# Fitting a helical minibinder to Rof

A lone cysteine sits at one end of the binding site on Rof, a transcriptional antiterminator from Ectothiorhodospiraceae. It belongs to a helix that mixes nonpolar and charged side chains, beside strands bearing several acidic residues. A 63-residue minibinder was modelled with its second and third helices against this surface.

Target sequence: MTRPPPYSPMDCERYSELELAIVRRRALRLRWIGRAVTHLEVVYPEDLRTRRHGEYLVLRDQLHRRRFLRLDRITDFSELGPAEVEPAAKSRP

Starting binder: EREALEEAERIVRRYAEELDPEGLVAAFREWLRKNPGNPHVTEIASAIYRRALRRIRRRLERR

Structure prediction before any mutation:
Amino acid sequence: MTRPPPYSPMDCERYSELELAIVRRRALRLRWIGRAVTHLEVVYPEDLRTRRHGEYLVLRDQLHRRRFLRLDRITDFSELGPAEVEPAAKSRP
Amino acid sequence: EREALEEAERIVRRYAEELDPEGLVAAFREWLRKNPGNPHVTEIASAIYRRALRRIRRRLERR
Repeated sequence: MTRPPPYSPMDCERYSELELAIVRRRALRLRWIGRAVTHLEVVYPEDLRTRRHGEYLVLRDQLHRRRFLRLDRITDFSELGPAEVEPAAKSRP
Repeated sequence: EREALEEAERIVRRYAEELDPEGLVAAFREWLRKNPGNPHVTEIASAIYRRALRRIRRRLERR
């Protein structure tokens, strides 16, 4: 039996939540690891893509820029309901 | 093992024909609960399931 050890595959149940969020066109509150920091963002998932060495979430951020995140860098996420789509982040002192 | 995989394939085929991604997710979640202890079987079934779910989504996007 061959395992793909180069990256840790996302749990199947969580993968399903991503697929459903795409179908439902729902935003996600998503936590992911960048090079030096952990990010927490609201994103709009568009697609899941499989490559040789990983699976990627294709998404748009709140500036509508398309981004690709490898699934093993995503540490947590939750689907936002329609009422929760509001950008509630107000970080002005 | 073989019986579990045959069930997984049946689930996938049924919901793929109905273009029902939510039903597929629910049915596969239940399948996972019934088959918790065999990572080899779970890995194979998960691959079949992920491919099917993506295929359903892409078909829904075409319509």

Every structure and outcome here reflects a computed view of the interface, and none was measured in a laboratory. In each round, substitutions were made in the best design so far, called the reference, and the variant was compared with it.

## Helix 3 and the surface around target E19

Round 1 introduced L53N, and the variant was predicted to be a far weaker binder than the reference, then the starting design. Binder L53, on helix 3, had rested against target E19. With asparagine there, the binder could not be placed reliably on Rof. Although glutamate is charged at its tip, its methylene groups offer a nonpolar surface, which a shorter, polar side chain probably covered poorly. Leucine stayed.

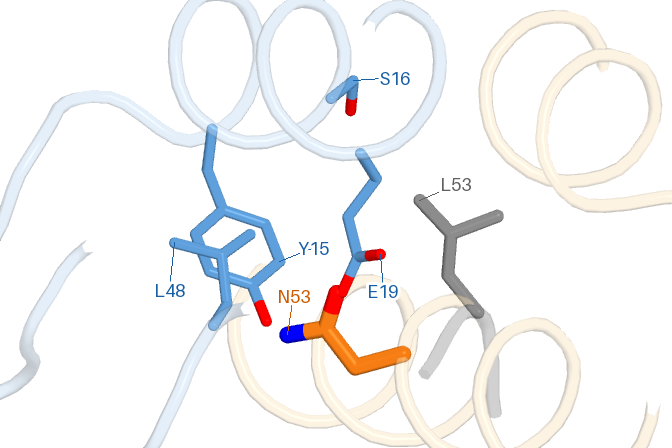
L53N is laid onto the earlier pose near target Y15, S16, E19 and L48, with the old side chain gray, the new one orange and target residues blue. Each close-up shows one of several predicted models, with close polar atoms joined by dashes; only those that persist from model to model count as bonds in the text.

In round 2, A52V produced a large loss in predicted binding and was discarded. Binder A52 had made no consistent contact with Rof, yet the variant had no dependable binding position. The contacts did not explain this, though a bulkier, β-branched valine may have disturbed the binder's own helical packing.

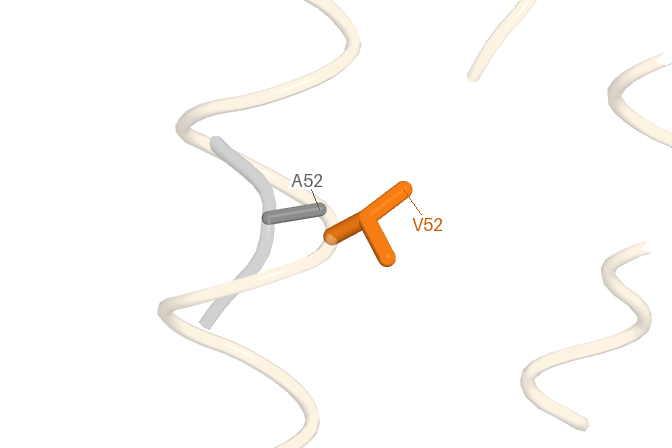
A52V is shown with no target residue near enough to be drawn.

When round 3 made E22P and R58V, modelled affinity fell sharply. Binder E22, on helix 2, had formed a salt bridge with target R24, while binder R58 had only grazed target D47. No convincing complex emerged for the variant. Proline both removed a charge and restricted the backbone, making it a plausible culprit, but its effect could not be separated from that of the valine. Neither was kept.

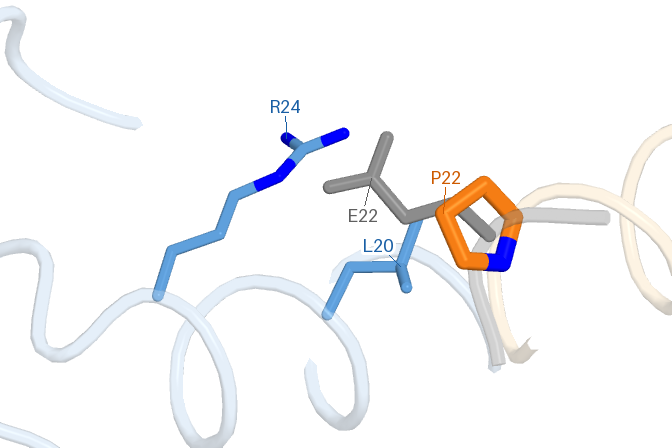
E22P is overlaid on the earlier pose beside target L20 and R24.

## The basic residues of helix 3

With R50E and R57L in round 4, the binder was expected to bind far less tightly. Binder R50 had lain against target Y15 and paired with target E55. Binder R57 had formed salt bridges with target E19 and D47 while also packing against target I22 and V23. The substitutions reversed one positive charge and erased another opposite an acidic surface, which probably explained why the binder's placement became uncertain. The reference stood.

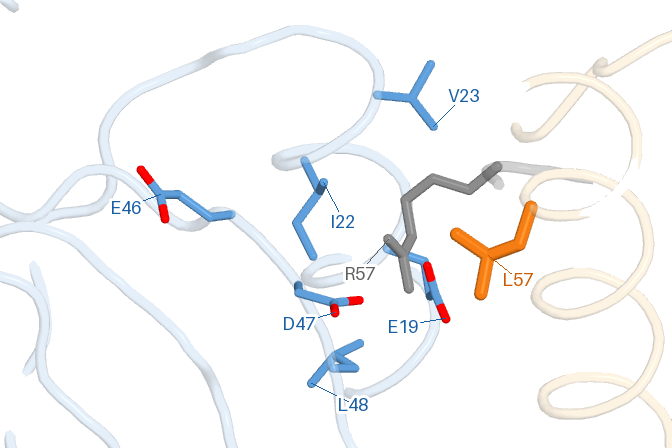
R57L is superimposed on the earlier pose among target E19, I22, V23 and D47.

Carrying L53F and R57W, the round 5 variant was severely impaired in predicted binding and was set aside. Aromatic rings replaced the binder's leucine against target E19 and its arginine between target E19 and D47, and no reliable arrangement was found. The rings offered more nonpolar surface, but they could not form salt bridges and may have been too rigid to fit.

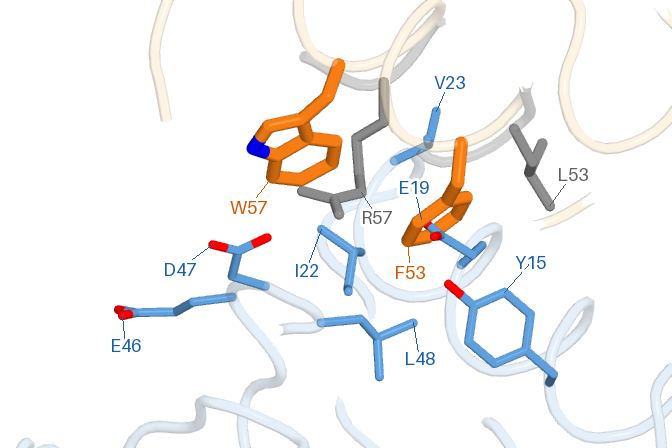
R57W and L53F are laid onto the earlier pose near target Y15, E19, I22, V23 and D47.

Round 6 tried R50K, which gave a stronger predicted binder. Like the arginine before it, binder K50 lay against target Y15 and formed a salt bridge with target E55, so the contacts alone did not account for the gain. Lysine retained a positive charge on a long hydrocarbon stem, and its smaller tip may have fitted more easily. This variant became the reference.

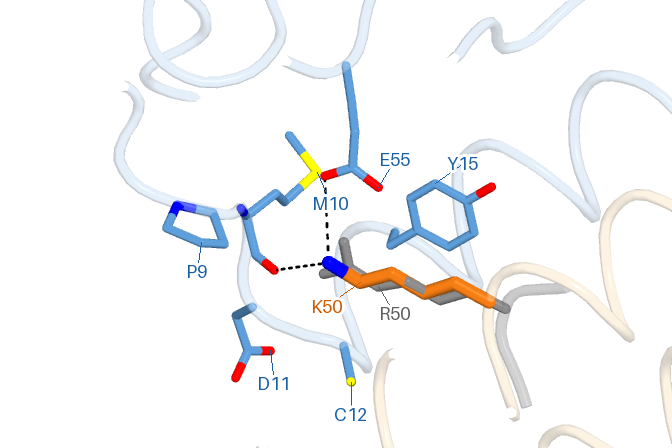
R50K is shown with target D11, C12, Y15 and E55.

Introduced in round 7, R54D and R57H caused a steep loss in computed binding and were dropped. Binder R54 had hydrogen-bonded to target T50, and binder R57 had reached target E19 and D47. The variant had no trustworthy pose. Aspartate brought negative charge toward an already acidic region, while histidine, shorter than arginine and mostly neutral, was unlikely to replace its salt bridges.

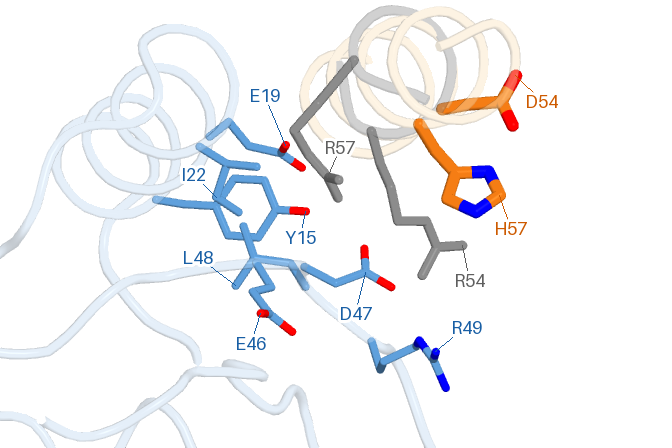
R57H and R54D are overlaid on the earlier pose near target E19, I22, D47 and L48.

When round 8 combined Y49F, R54V and R57V, predicted affinity dropped a long way. Binder Y49 had packed against target C12 and hydrogen-bonded to target S16; phenylalanine preserved the ring but lacked the hydroxyl. The valines could reproduce neither the hydrogen bond to target T50 nor the salt bridges to target E19 and D47. The complex was too uncertain to interpret, no single substitution could be blamed, and all were rejected.

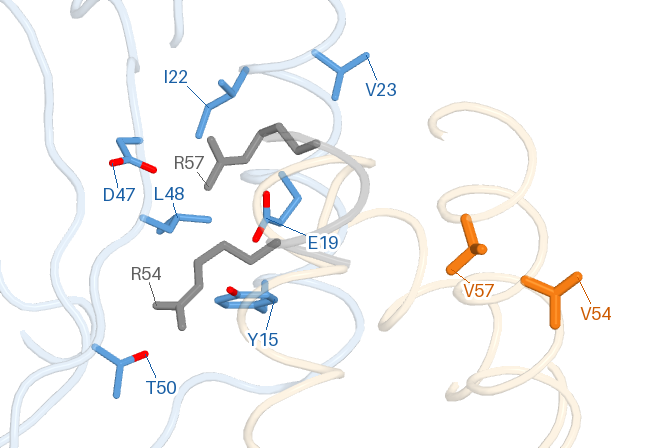
R57V and R54V are placed on the earlier pose with target E19, I22, V23, D47 and T50.

## Around target C12 and Y15

With L32R and S46F in round 9, the binder was expected to bind more tightly. In the reference, binder L32 on helix 2 and S46 on helix 3 had only brushed target C12. Afterwards, R32 and F46 both packed against it, and F46 also reached target Y15. Cysteine is fairly hydrophobic, so enclosing it with a ring and an arginine's stem plausibly helped. The substitutions shared the credit and entered the reference together.

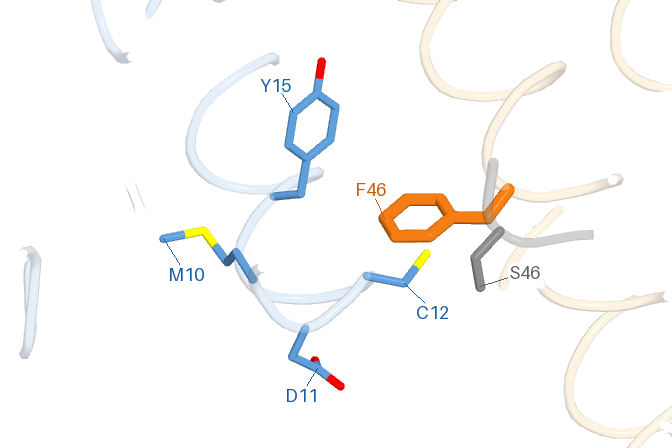
S46F is shown beside target M10, D11, C12 and Y15.

Carrying F46W, the round 10 variant was essentially unchanged in predicted binding. Tryptophan covered target C12 and Y15 as phenylalanine had. Elsewhere, binder R32 gained a salt bridge with target E13 and binder R54 a hydrogen bond to target T50, a reminder that added contacts need not improve a design. The larger ring seemed to be tolerated without being useful, and the reference kept F46.

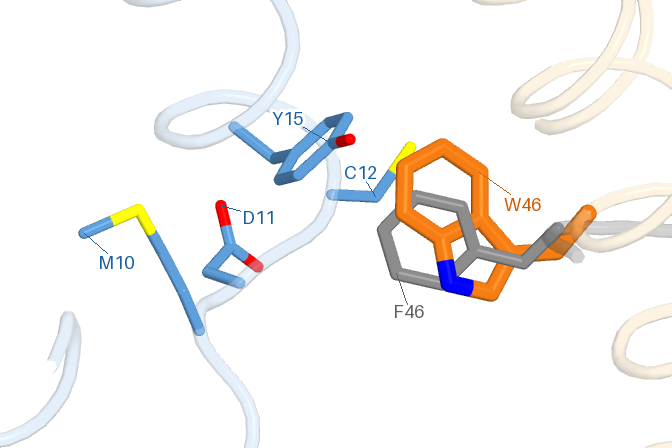
F46W appears with target M10, D11, C12 and Y15.

## Around target I22 and V23

Round 11 tested R57W alone, and the variant was predicted to be a much weaker binder. It could no longer be positioned with confidence, and this time no accompanying substitution could be responsible. Binder R57 apparently suited a mixed surface, with its stem along target I22 and V23 and its charged tip between target E19 and D47. Tryptophan supplied bulk without the charge or flexibility, and arginine was retained.

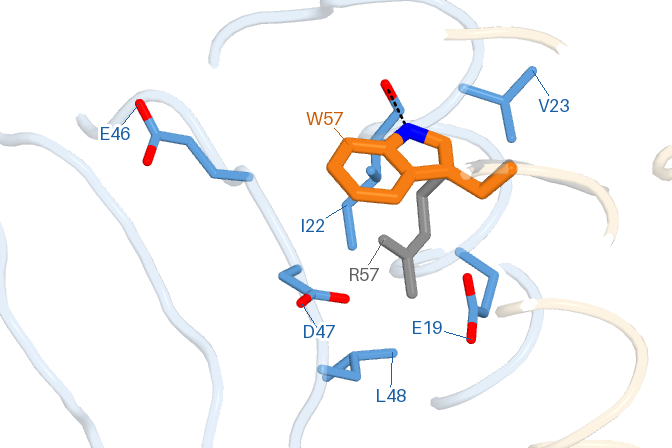
R57W is shown among target E19, I22, V23 and D47.

In round 12, I48T and E61L produced a gain in modelled binding. Binder position 48 had no persistent target contact before or after. Binder E61 had skimmed target I22 and E46, whereas L61 lightly touched target I22, V23 and R25, and binder R57 gained packing against target E19. Removing a negative charge near target E46 and offering leucine to a nonpolar patch may have helped, but these contacts were faint and I48T could also have contributed. Both were carried forward.

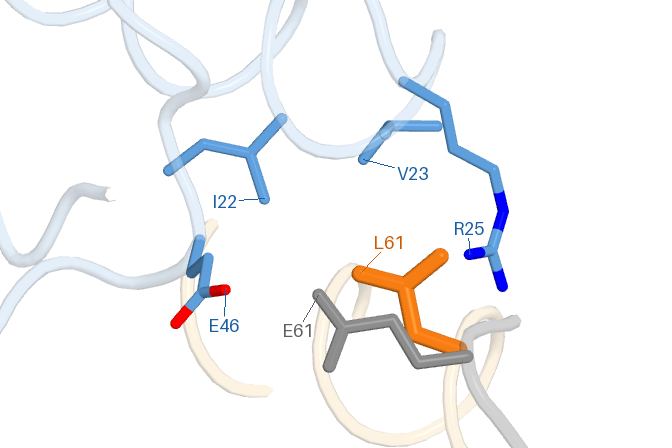
E61L is shown near target I22, V23, R25 and E46.

## Helix 2 along the target helix

When round 13 made E22H and R29M, computed affinity declined steeply. The binder lost the salt bridges from its E22 to target R24 and from its R29 to target E13, and it adopted a different pose. There, binder H22 hydrogen-bonded to target E19, D47 and the backbone of L48, while binder M29 lay against target L20. The original charge pairs had probably helped align helix 2, and the new contacts did not compensate. The variant was discarded.

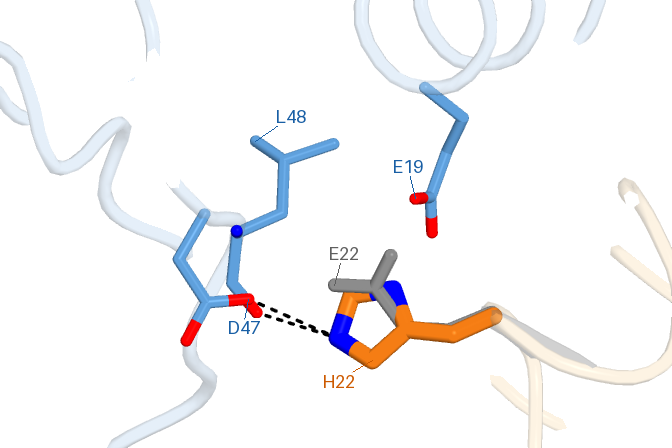
E22H is shown near target E19, D47 and L48, with the old binder laid onto the new pose.

With F28I and R32M in round 14, the binder was expected to bind much less tightly. Binder I28 still touched target C12, as F28 had. Binder R32 had by then both covered target C12 and paired with target E13, whereas M32 merely rested against E13. Binder Y49 also lost its hydrogen bond to target S16, although binder L53 gained packing there. Together the substitutions seemed to unsettle the cluster around the cysteine, and neither was adopted.

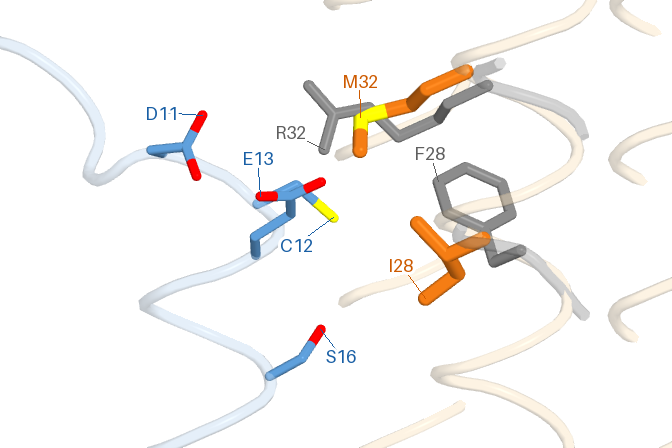
R32M and F28I appear with target D11, C12, E13 and S16.

## Across the face of helices 2 and 3

Carrying R29A and K50G, the round 15 variant was greatly impaired in predicted binding. Binder R29 had paired with target E13, and binder K50 had engaged target Y15 and E55. Neither replacement held any lasting contact, and binder R32 also lost its packing against target C12. Removing a charged anchor from each helix was the likely cost, perhaps compounded by glycine's tendency to loosen helices. The reference was unchanged.

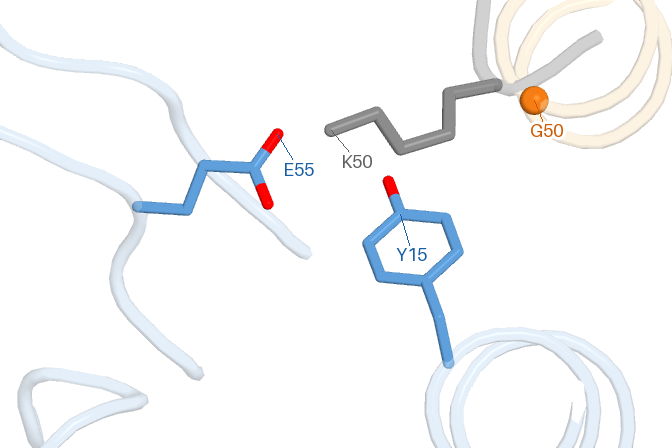
K50G is shown with target Y15 and E55.

Round 16 paired R29G with R57G, giving a far weaker predicted binder. Binder G29 no longer engaged target E13, and G57 only grazed target E19 and V23, without the arginine's salt bridges. Other binder residues gained contacts: R58 paired with target D47, L61 packed against target V23, and K50 against target E55. These evidently could not make up for the missing arginines or the more flexible backbone, and the variant was dropped.

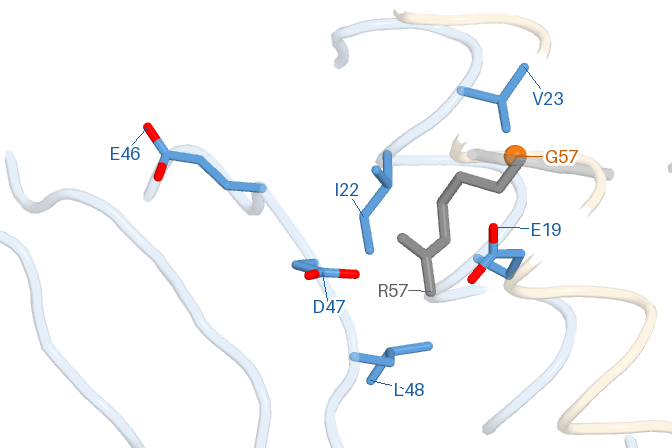
R57G is shown among target E19, I22, V23 and D47.

Introduced in round 17, F46S, K50R and L61E produced a large loss in computed binding. Each restored a starting residue. Binder S46 scarcely reached target C12, R50 kept the lysine's contacts with target Y15 and E55, and E61 again lay near target E46. Binder R57 also lost its packing against target E19. The result agreed with the earlier gains without showing which reversal mattered most, and none was kept.

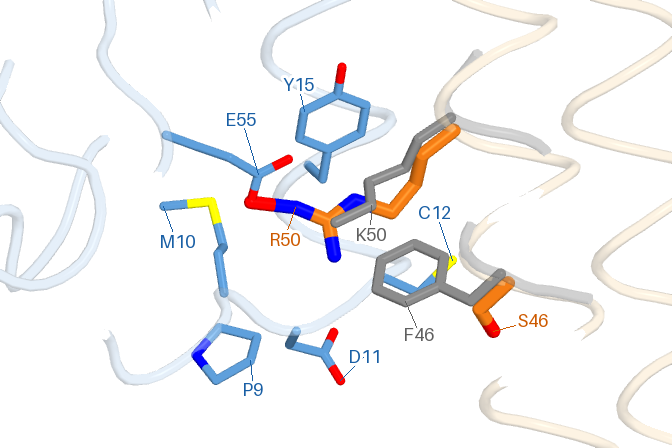
K50R and F46S appear beside target D11, C12, Y15 and E55.

When round 18 made R54S and R57H, predicted affinity fell markedly. Binder R54 had been only loosely in touch with target E19, L48 and T50, and S54 just brushed L48. Binder H57 hydrogen-bonded to target E19 and packed against target I22, but lacked the arginine's salt bridges and its contact with target V23. Position 57 was therefore the likelier source of the loss, though it was not isolated here. Both arginines stayed.

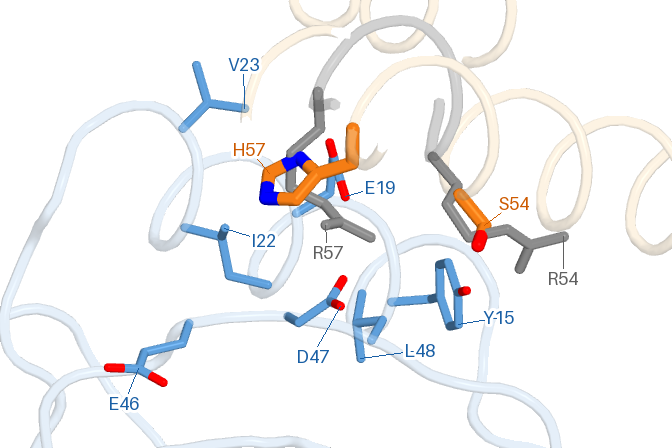
R57H and R54S are shown near target E19, I22, V23, D47 and L48.

With E1S, F46V and A47E in round 19, the binder was expected to bind more tightly. Binder V46 packed against target C12, which had also been F46's only firm contact in this reference. Binder positions 1, in a loop, and 47, on helix 3, made no regular contact with Rof before or after. The contacts thus left the gain unexplained, although they suggested that covering the cysteine did not require an aromatic ring at 46. All three substitutions were kept.

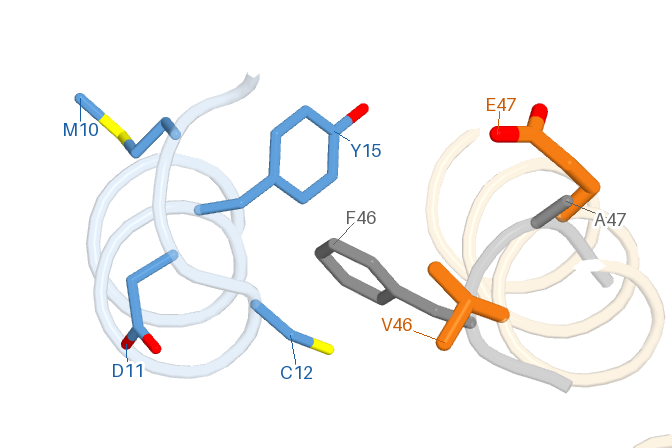
F46V and A47E are shown with target M10, D11, C12 and Y15.

## The whole interface

The round 19 variant was the best design overall. It had a confidently modelled interface and was predicted to bind far better than the starting binder, from which it differed by E1S, L32R, S46V, A47E, I48T, R50K and E61L.

Final binder: SREALEEAERIVRRYAEELDPEGLVAAFREWRRKNPGNPHVTEIAVETYKRALRRIRRRLLRR

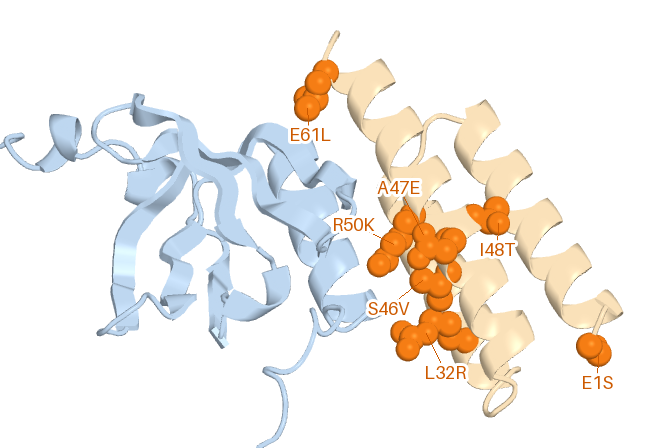
The final complex is shown with the target pale blue, the binder pale orange and the side chains that differ from the start as orange spheres.

The predictions favored long, positively charged binder side chains facing Rof's acidic residues. Binder R57 was the clearest case, pairing with target E19 and D47 while covering I22 and V23. Every variant that replaced it fared far worse, though only tryptophan was tested alone. At binder position 50, lysine was preferred to arginine against target Y15 and E55. On helix 2, the results supported keeping binder R29 opposite target E13 and binder E22 opposite target R24, although these were only changed in combination.

Around target C12, the favored arrangement combined binder F28, R32 and Y49, whose hydroxyl reached target S16, with a nonpolar residue at 46, where valine, phenylalanine and tryptophan were all accommodated. Further along, the best design had leucine at binder position 53 against target E19 and at 61 against target I22. Binder P21 and V25 covered the area around target L20 but were never varied.

The predictions argued against asparagine at binder position 53 and valine at 52, even though A52 had no steady contact with Rof. Most consistently, they disfavored variants that shortened, neutralized or reversed the charged side chains reaching target E13, E19, D47 and E55.